# A minibinder interface with the RNase III domain of *Bordetella pertussis* ribonuclease 3

The starting design was a 67-residue minibinder of four helices, seated against a largely helical face of the RNase III domain of *Bordetella pertussis* ribonuclease 3. All structures and binding outcomes described here were computed, and none was checked by experiment.

Target sequence: LATLETRLDHRFGDKALLEQALTHRSHGARHNERLEFLGDSVLNFVVAAMLFERYGKLDEGDLSRLRANLVKQASLADIAQRLDLSQYLRLGEGELKSGGFRRPSILADTVEALFGAVFLDAG

Starting binder sequence: MSEFVRRFGSRGSRTVLRIWLRLALKRAPELEEQIDEQLRAAGFDPDDFPDRMDFREMYEAVDRELR

The predicted pose of the binder on its target:
């Protein structure tokens, strides 16, 4: 996990948050879905704020489309690849057998969960 | 940019932004093309936004405020 923290540029004070973010629902009860929910909101907020500051000429509709492109599943799955995230996922037996560690939706959800965990841990 | 960062959010939200910006820097060519396409679709000339991909400046400002 220390290697993942280095790639994130964040050292968790609460390592349980990091472990929870990496835990798919199929693996157990302390899974990442609530962290994903939080992280989705946090990521959309910070990207929207950046776009508001940088692109003052764009109206709301254009800003919204730009934000969506920057945070869509394909973009988050690419982030997961750059983090080499698949090796850290905690998946249940069925998901492992079906190759869940390579599934873009699981990877993208995990990235959002990581952002939720970072948000809580950093304070 | 520094004033924006100081005004903006909690330490948690700034940390998330720093991480996202750092990862965006690794994806700059792909992100630039996506942004240019959206600007054109909105009726803008991307060349009118010469600093549209200055994520390094933004990353450095956020990183400085978090130190």
């Amino acid at each position: 996990l220390a290697t993942l923290e280095t790639r994130l540029d964040h050292r968790f004070g609460d390592k349980a948050l990091l472990e929870q973010a990496l835990t798919h629902r199929s693996h157990g009860a302390r899974h990442n879905e609530r962290l994903e929910f939080l992280g989705d909101s946090v990521l959309n907020f910070v990207v929207a704020a950046m776009l508001f500051e940088r692109y003052g000429k764009l109206d709301e509709g254009d800003l919204s489309r730009l934000r969506a492109n920057l945070v869509k599943q394909a973009s988050l799955a690419d982030i997961a690849q750059r983090l080499d995230l698949s090796q850290y996922l905690r998946l249940g037996e069925g998901e492992l057998k079906s190759g869940g560690f390579r599934r873009p939706s699981i990877l993208a959800d995990t990235v959002e969960a990581l952002f939720g965990a970072v948000f809580l841990d950093a304070g | 940019m520094s004033e924006f960062v100081r005004r903006f959010g909690s330490r948690g939200s700034r940390t998330v932004l720093r991480i996202w910006l750092r990862l965006a820097l690794k994806r700059a060519p792909e992100l630039e093309e996506q942004i240019d396409e959206q600007l054109r679709a909105a009726g803008f000339d991307p060349d009118d936004f010469p600093d549209r991909m200055d994520f390094r400046e933004m990353y450095e400002a956020v990183d400085r405020e978090l130190r």

Binder helix 2 lay along a hydrophobic surface that included target Val42, Leu43, Val46, Phe115 and Val118, with helix 1 alongside. Helix 3, the following loop and helix 4 covered a neighbouring patch around target Arg54, Tyr55, Leu58 and Leu66. Each design was made from, and compared with, the best so far, termed the reference.

## Helix 2 and its flanking contacts

The first swap, S13V, replaced a helix 2 serine that rested on target Phe119. The complex was predicted to form about as readily, and the start remained the reference. Valine also reached target Phe45, apparently to little benefit.

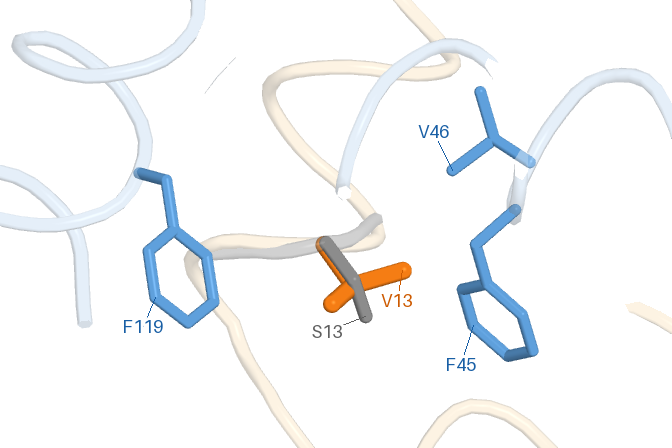
S13V is shown with the old side chain in gray, the new in orange, and target Phe45, Val46 and Phe119 in blue. These views use one predicted model apiece and draw its polar contacts as dashes; the text goes by what most predictions agree on, which may be fewer bonds.

F8L+F44Y altered binder Phe8, which lay against target Phe45, Val46 and Ala49, and binder Phe44, which met target Lys57 and Leu58. The prediction made this pair a winner for binding, and it became the reference. The leucine kept only Phe45, while the tyrosine retained Leu58 and hydrogen-bonded to target Asp62. Its hydroxyl offered a plausible explanation, although neither swap was tested alone.

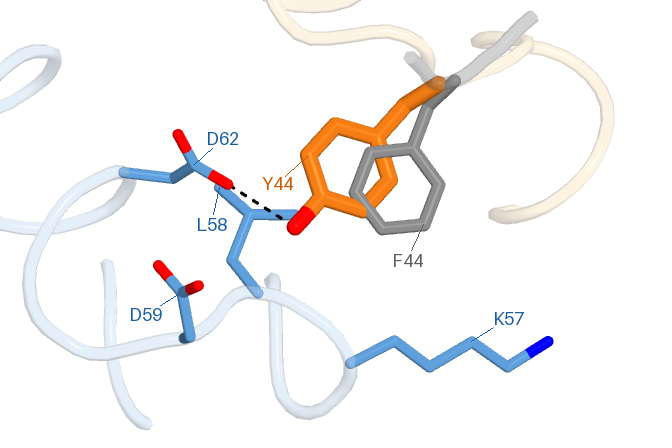
F44Y is shown beside target Lys57, Leu58, Asp59 and Asp62.

R18G removed a helix 2 arginine that only grazed target Asp9. Predicted recognition of the target deteriorated. Glycine made no lasting contact, and with so little direct interaction to lose, its poor helix propensity was a likely cause.

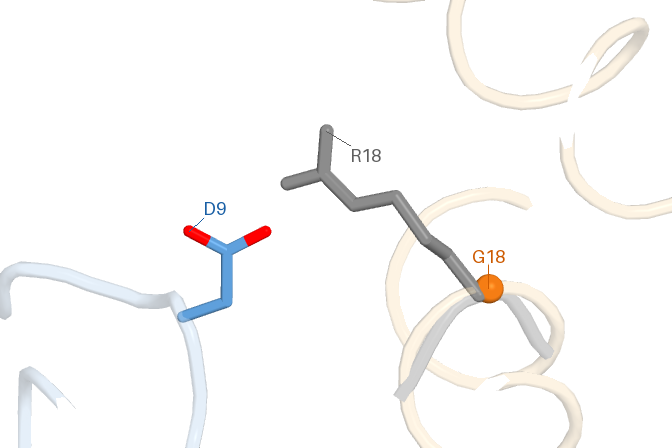
R18G is shown near target Asp9.

W20F+M53D changed binder Trp20, nestled among target Leu43, Val47, Met50, Leu70 and Phe115, and binder Met53, whose backbone hydrogen-bonded to target Arg54. Introducing both left predicted affinity essentially unchanged. Phenylalanine met target Leu43, Val47 and Ile79, and aspartate preserved the backbone bond. A smaller aromatic ring may have sufficed, though the swaps could also have offset each other.

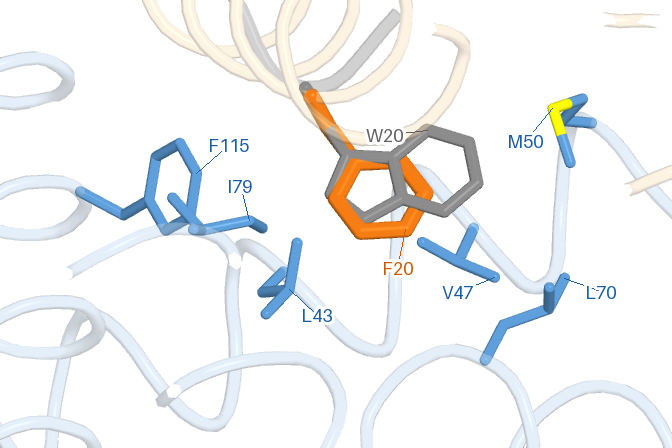
W20F is shown among target Leu43, Val47, Met50, Leu70, Ile79 and Phe115.

L17P replaced a helix 2 leucine in contact with target Val46. The result was a far weaker predicted binder. Proline still met Val46, but binder Trp20 lost target Phe115 and binder Leu23 lost target Ile79. Lacking an amide hydrogen, proline probably distorted the helix that positioned them.

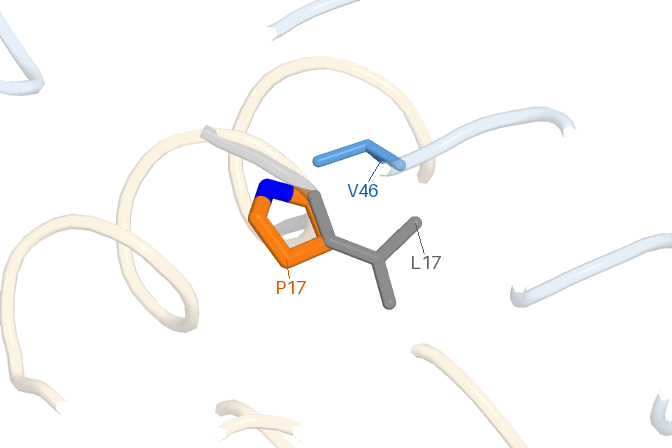
L17P is shown against target Val46.

A24N changed a binder alanine that had no persistent target contact. The complex was predicted to form far more readily, and this design became the reference. Asparagine merely brushed target Ile79, while elsewhere binder Gln34 gained a hydrogen bond to target Asn69, the binder's Asp51 backbone bonded to target Arg54, and binder Met53 reached target Met50. The local contact did not explain so large a gain, which may have reflected a shift in seating.

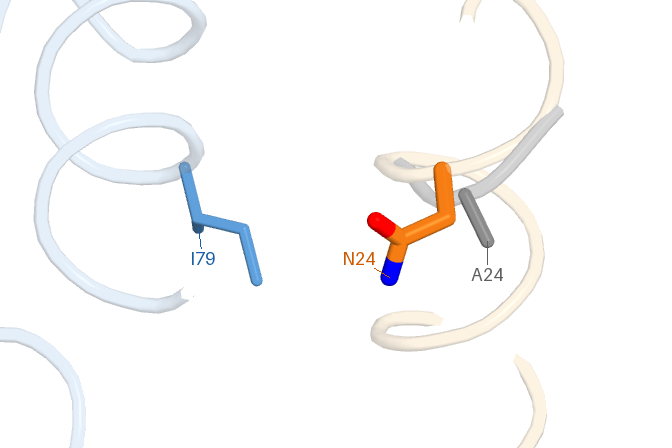
A24N is shown beside target Ile79.

S13L revisited binder Ser13, now in only glancing contact with target Phe45, Val46 and Phe119. The swap was judged neutral for predicted binding. Leucine settled against those same residues, yet, as with valine, extra hydrophobic contact here seemed dispensable.

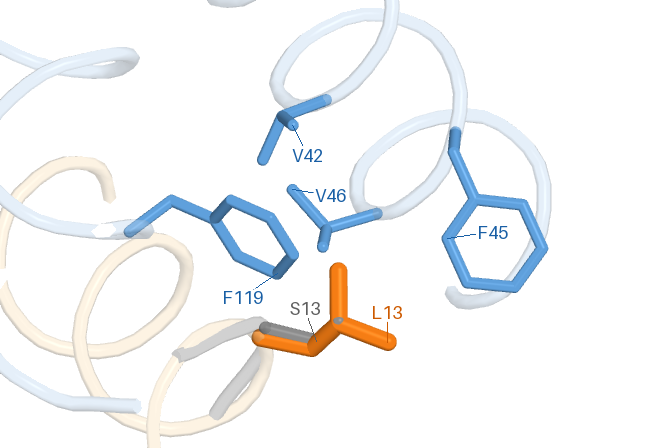
S13L is shown with target Val42, Phe45, Val46 and Phe119.

G12I+L17I changed binder Gly12, which skimmed target Phe119, Ala122 and Gly123, and binder Leu17, which lay on target Val46. Modelled recognition worsened. Ile12 engaged the glycine's neighbours more fully and Ile17 kept Val46, but binder Thr15 and Val16 lost target Val118. Either β-branched side chain might have displaced the helix.

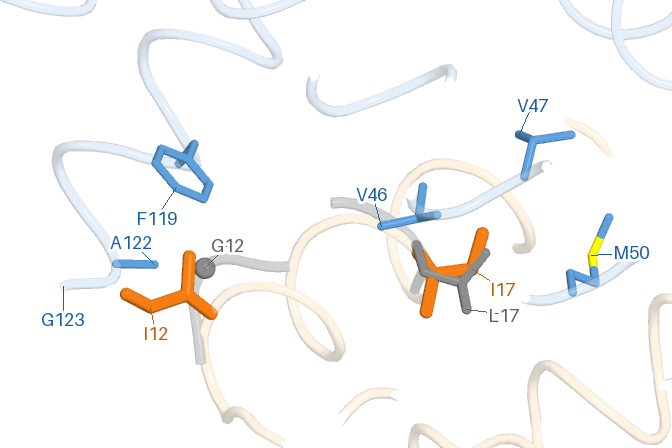
G12I+L17I is shown with target Val46, Val47, Met50, Phe119, Ala122 and Gly123.

## Helix 3 and the following loop

Q34E replaced a helix 3 glutamine that hydrogen-bonded to target Asn69. Its introduction left computed affinity about the same. Glutamate kept only a marginal contact with Asn69, suggesting that the bond had contributed little.

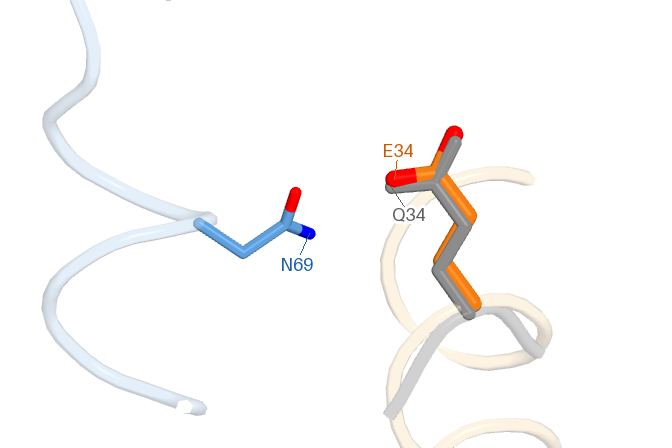
Q34E is shown beside target Asn69.

F49L exchanged a loop phenylalanine lying across target Tyr55, Lys57 and Leu58. The design emerged as a stronger predicted binder and became the reference. Leucine kept Tyr55 and Lys57, and binder Pro50 also came against Lys57, although the hydrogen bonds from binder Gln34 and Asp51 disappeared. The smaller side chain may have let the loop settle more comfortably.

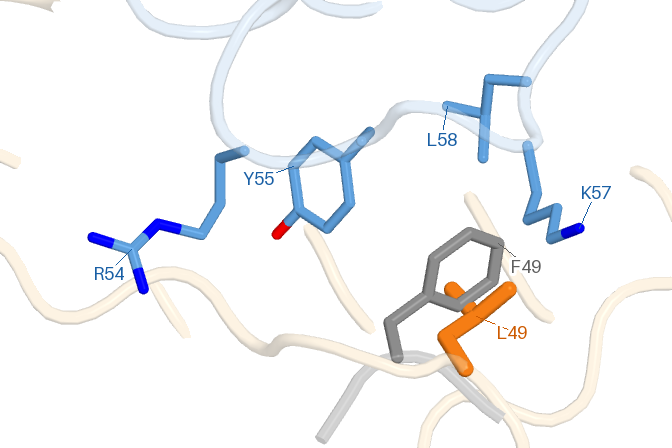
F49L is shown with target Arg54, Tyr55, Lys57 and Leu58.

## The edges near target Ala122 and Arg54

R11L replaced an arginine early in helix 2 that lightly touched target Ala122 and Gly123. The complex was predicted to form less readily. Leucine touched them just as lightly, while in helix 3, binder Ile35 lost target Leu70 and binder Leu39 lost target Tyr55, hinting at a change in overall seating.

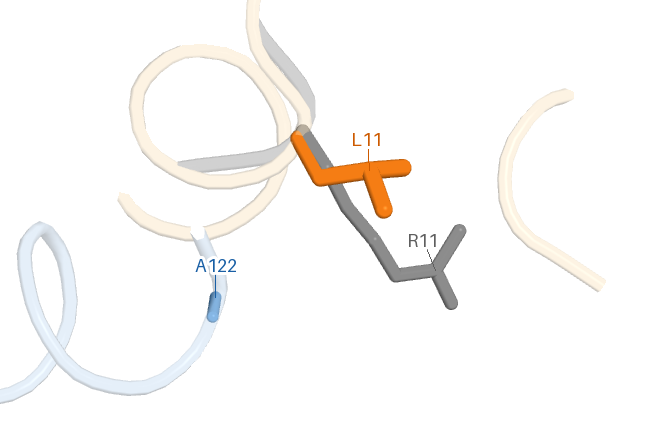
R11L is shown near target Ala122.

R11F put an aromatic ring in place of the same arginine beside target Ala122 and Gly123. It too was a loser for predicted binding. Contact stayed marginal, and the same helix 3 contacts were lost. This edge position may prefer a polar or charged side chain, though its own contacts did not show why.

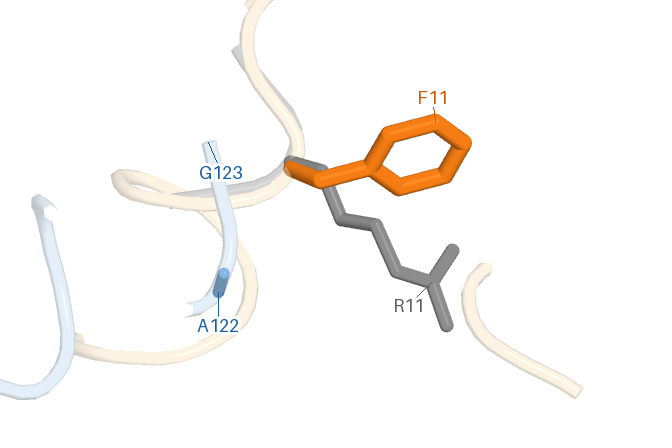
R11F is shown near target Ala122 and Gly123.

D51G+M53K changed binder Asp51, loosely adjacent to target Arg54 and Tyr55, and binder Met53, which lay on target Met50, Arg54 and Tyr55 and bonded through its backbone to Tyr55. Predicted recognition deteriorated sharply. Glycine held no stable contact, lysine made only a backbone bond to Arg54, and binder Glu57 lost its salt bridge to that arginine. Lost packing, a looser loop or added positive charge near a basic patch could each have contributed.

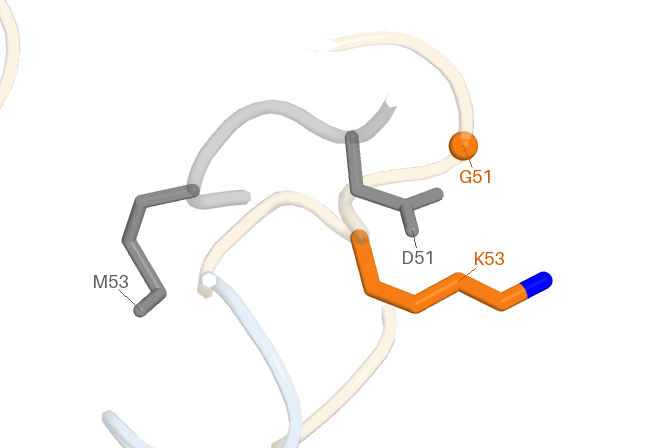
D51G+M53K is shown with the old binder overlaid on the new pose and no target residue near enough to draw.

## The helix 2 face over target Phe115 and Val118

I19G removed a binder isoleucine that lay against target Leu8, Phe115 and Val118. The swap decreased predicted affinity. Glycine scarcely reached target Leu8 and Phe115, and binder Arg22 lost its hydrogen bond to the backbone of target Arg7. Both hydrophobic burial and helix stability probably suffered.

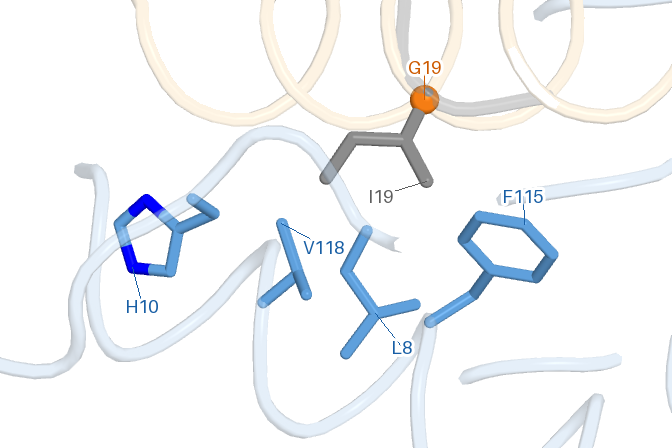
I19G is shown with target Leu8, His10, Phe115 and Val118.

G12A added a methyl group where the binder's glycine skirted target Phe119, Ala122 and Gly123. The design was predicted to bind much like the reference. Alanine rested on Phe119 and Ala122, while binder Thr15 and Val16 lost target Val118, perhaps an even trade. That loss alone was therefore unlikely to explain the G12I+L17I result.

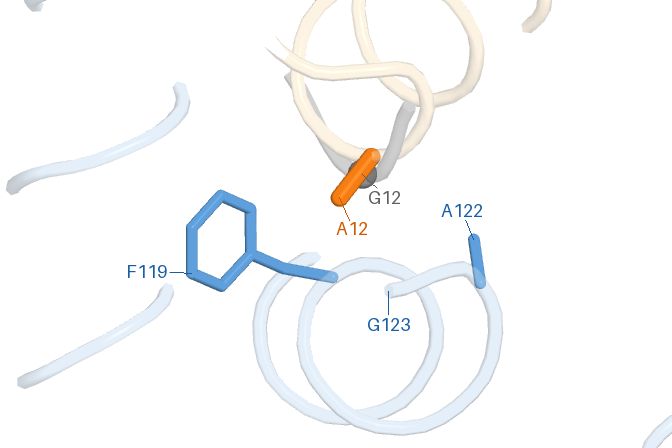
G12A is shown with target Phe119, Ala122 and Gly123.

W20A truncated the binder tryptophan that spanned target Leu43, Val47, Met50, Leu70 and Phe115. The complex was expected to form far less readily. Alanine retained only a faint contact with Phe115. Since the design carrying phenylalanine here had held its ground, the likely cause was an emptied hydrophobic pocket.

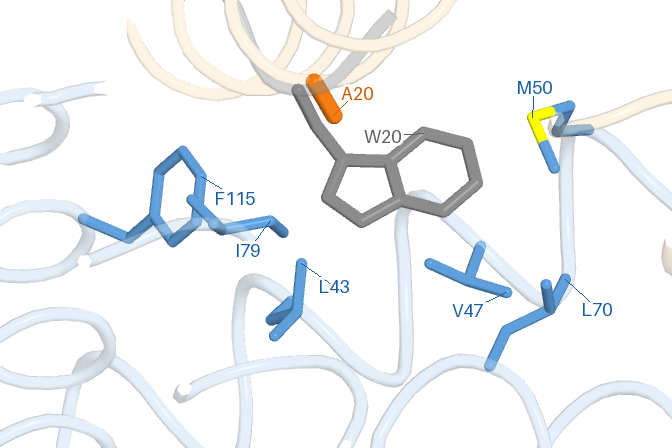
W20A is shown among target Leu43, Val47, Met50, Leu70, Ile79 and Phe115.

R11L+V16L changed binder Arg11, at the fringe of target Ala122 and Gly123, and binder Val16, seated on target Val42, Phe115, Val118 and Phe119. The pair came out a loser for modelled binding. Leu11 rested on Ala122, while Leu16 gained target Val46 but gave up Val118 and Phe119. Because R11L was unfavourable alone, the decline could not be assigned to V16L.

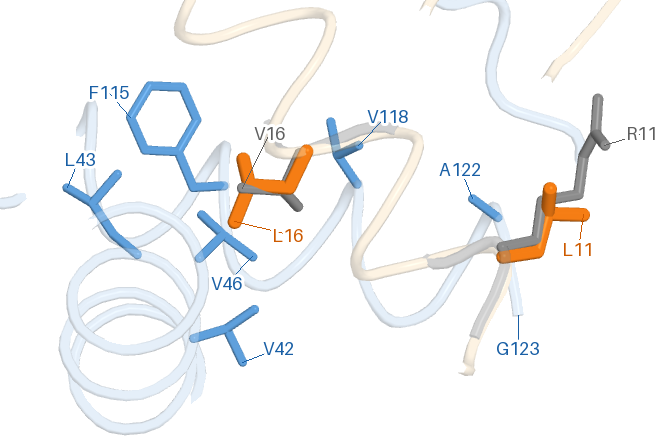
R11L+V16L is shown with target Val42, Val46, Phe115, Val118 and Ala122.

## The whole interface

The best design in the series carried F8L+A24N+F44Y+F49L. Its interface was modelled with confidence, and its predicted binding was far better than that of the start.

Final binder sequence: MSEFVRRLGSRGSRTVLRIWLRLNLKRAPELEEQIDEQLRAAGYDPDDLPDRMDFREMYEAVDRELR

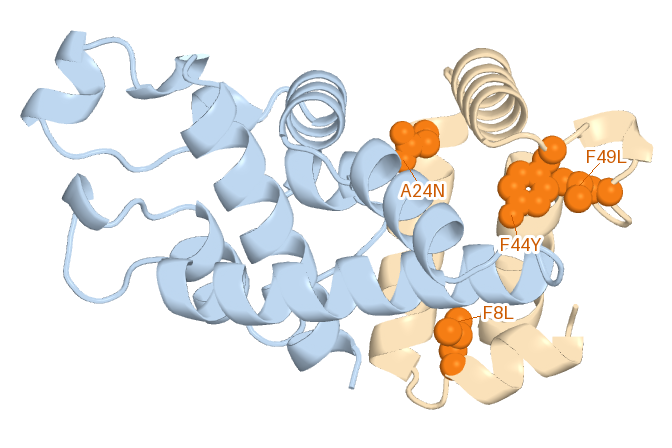
The final complex is shown with the target in pale blue, the binder in pale orange and the side chains that differ from the start as orange spheres.

The predictions favoured an intact helix 2 presenting hydrophobic side chains to the target: a large aromatic at binder position 20, aliphatic bulk at 19, and Val16 and Leu17 alongside. On the neighbouring patch, they favoured binder Leu49 against target Tyr55 and Lys57, in a design that retained binder Ile35, Leu39 and Met53 as hydrophobic contacts. Binder Tyr44, bonded to target Asp62, was favoured jointly with binder Leu8. Asparagine at 24 and arginine at 11 were preferred despite their slight direct contact.

Added bulk at binder positions 12 and 13 brought no predicted gain. The changes to avoid were proline at 17, glycine at 18 or 19, alanine at 20, hydrophobic replacements at 11, and the combination of glycine at 51 with lysine at 53 beside target Arg54.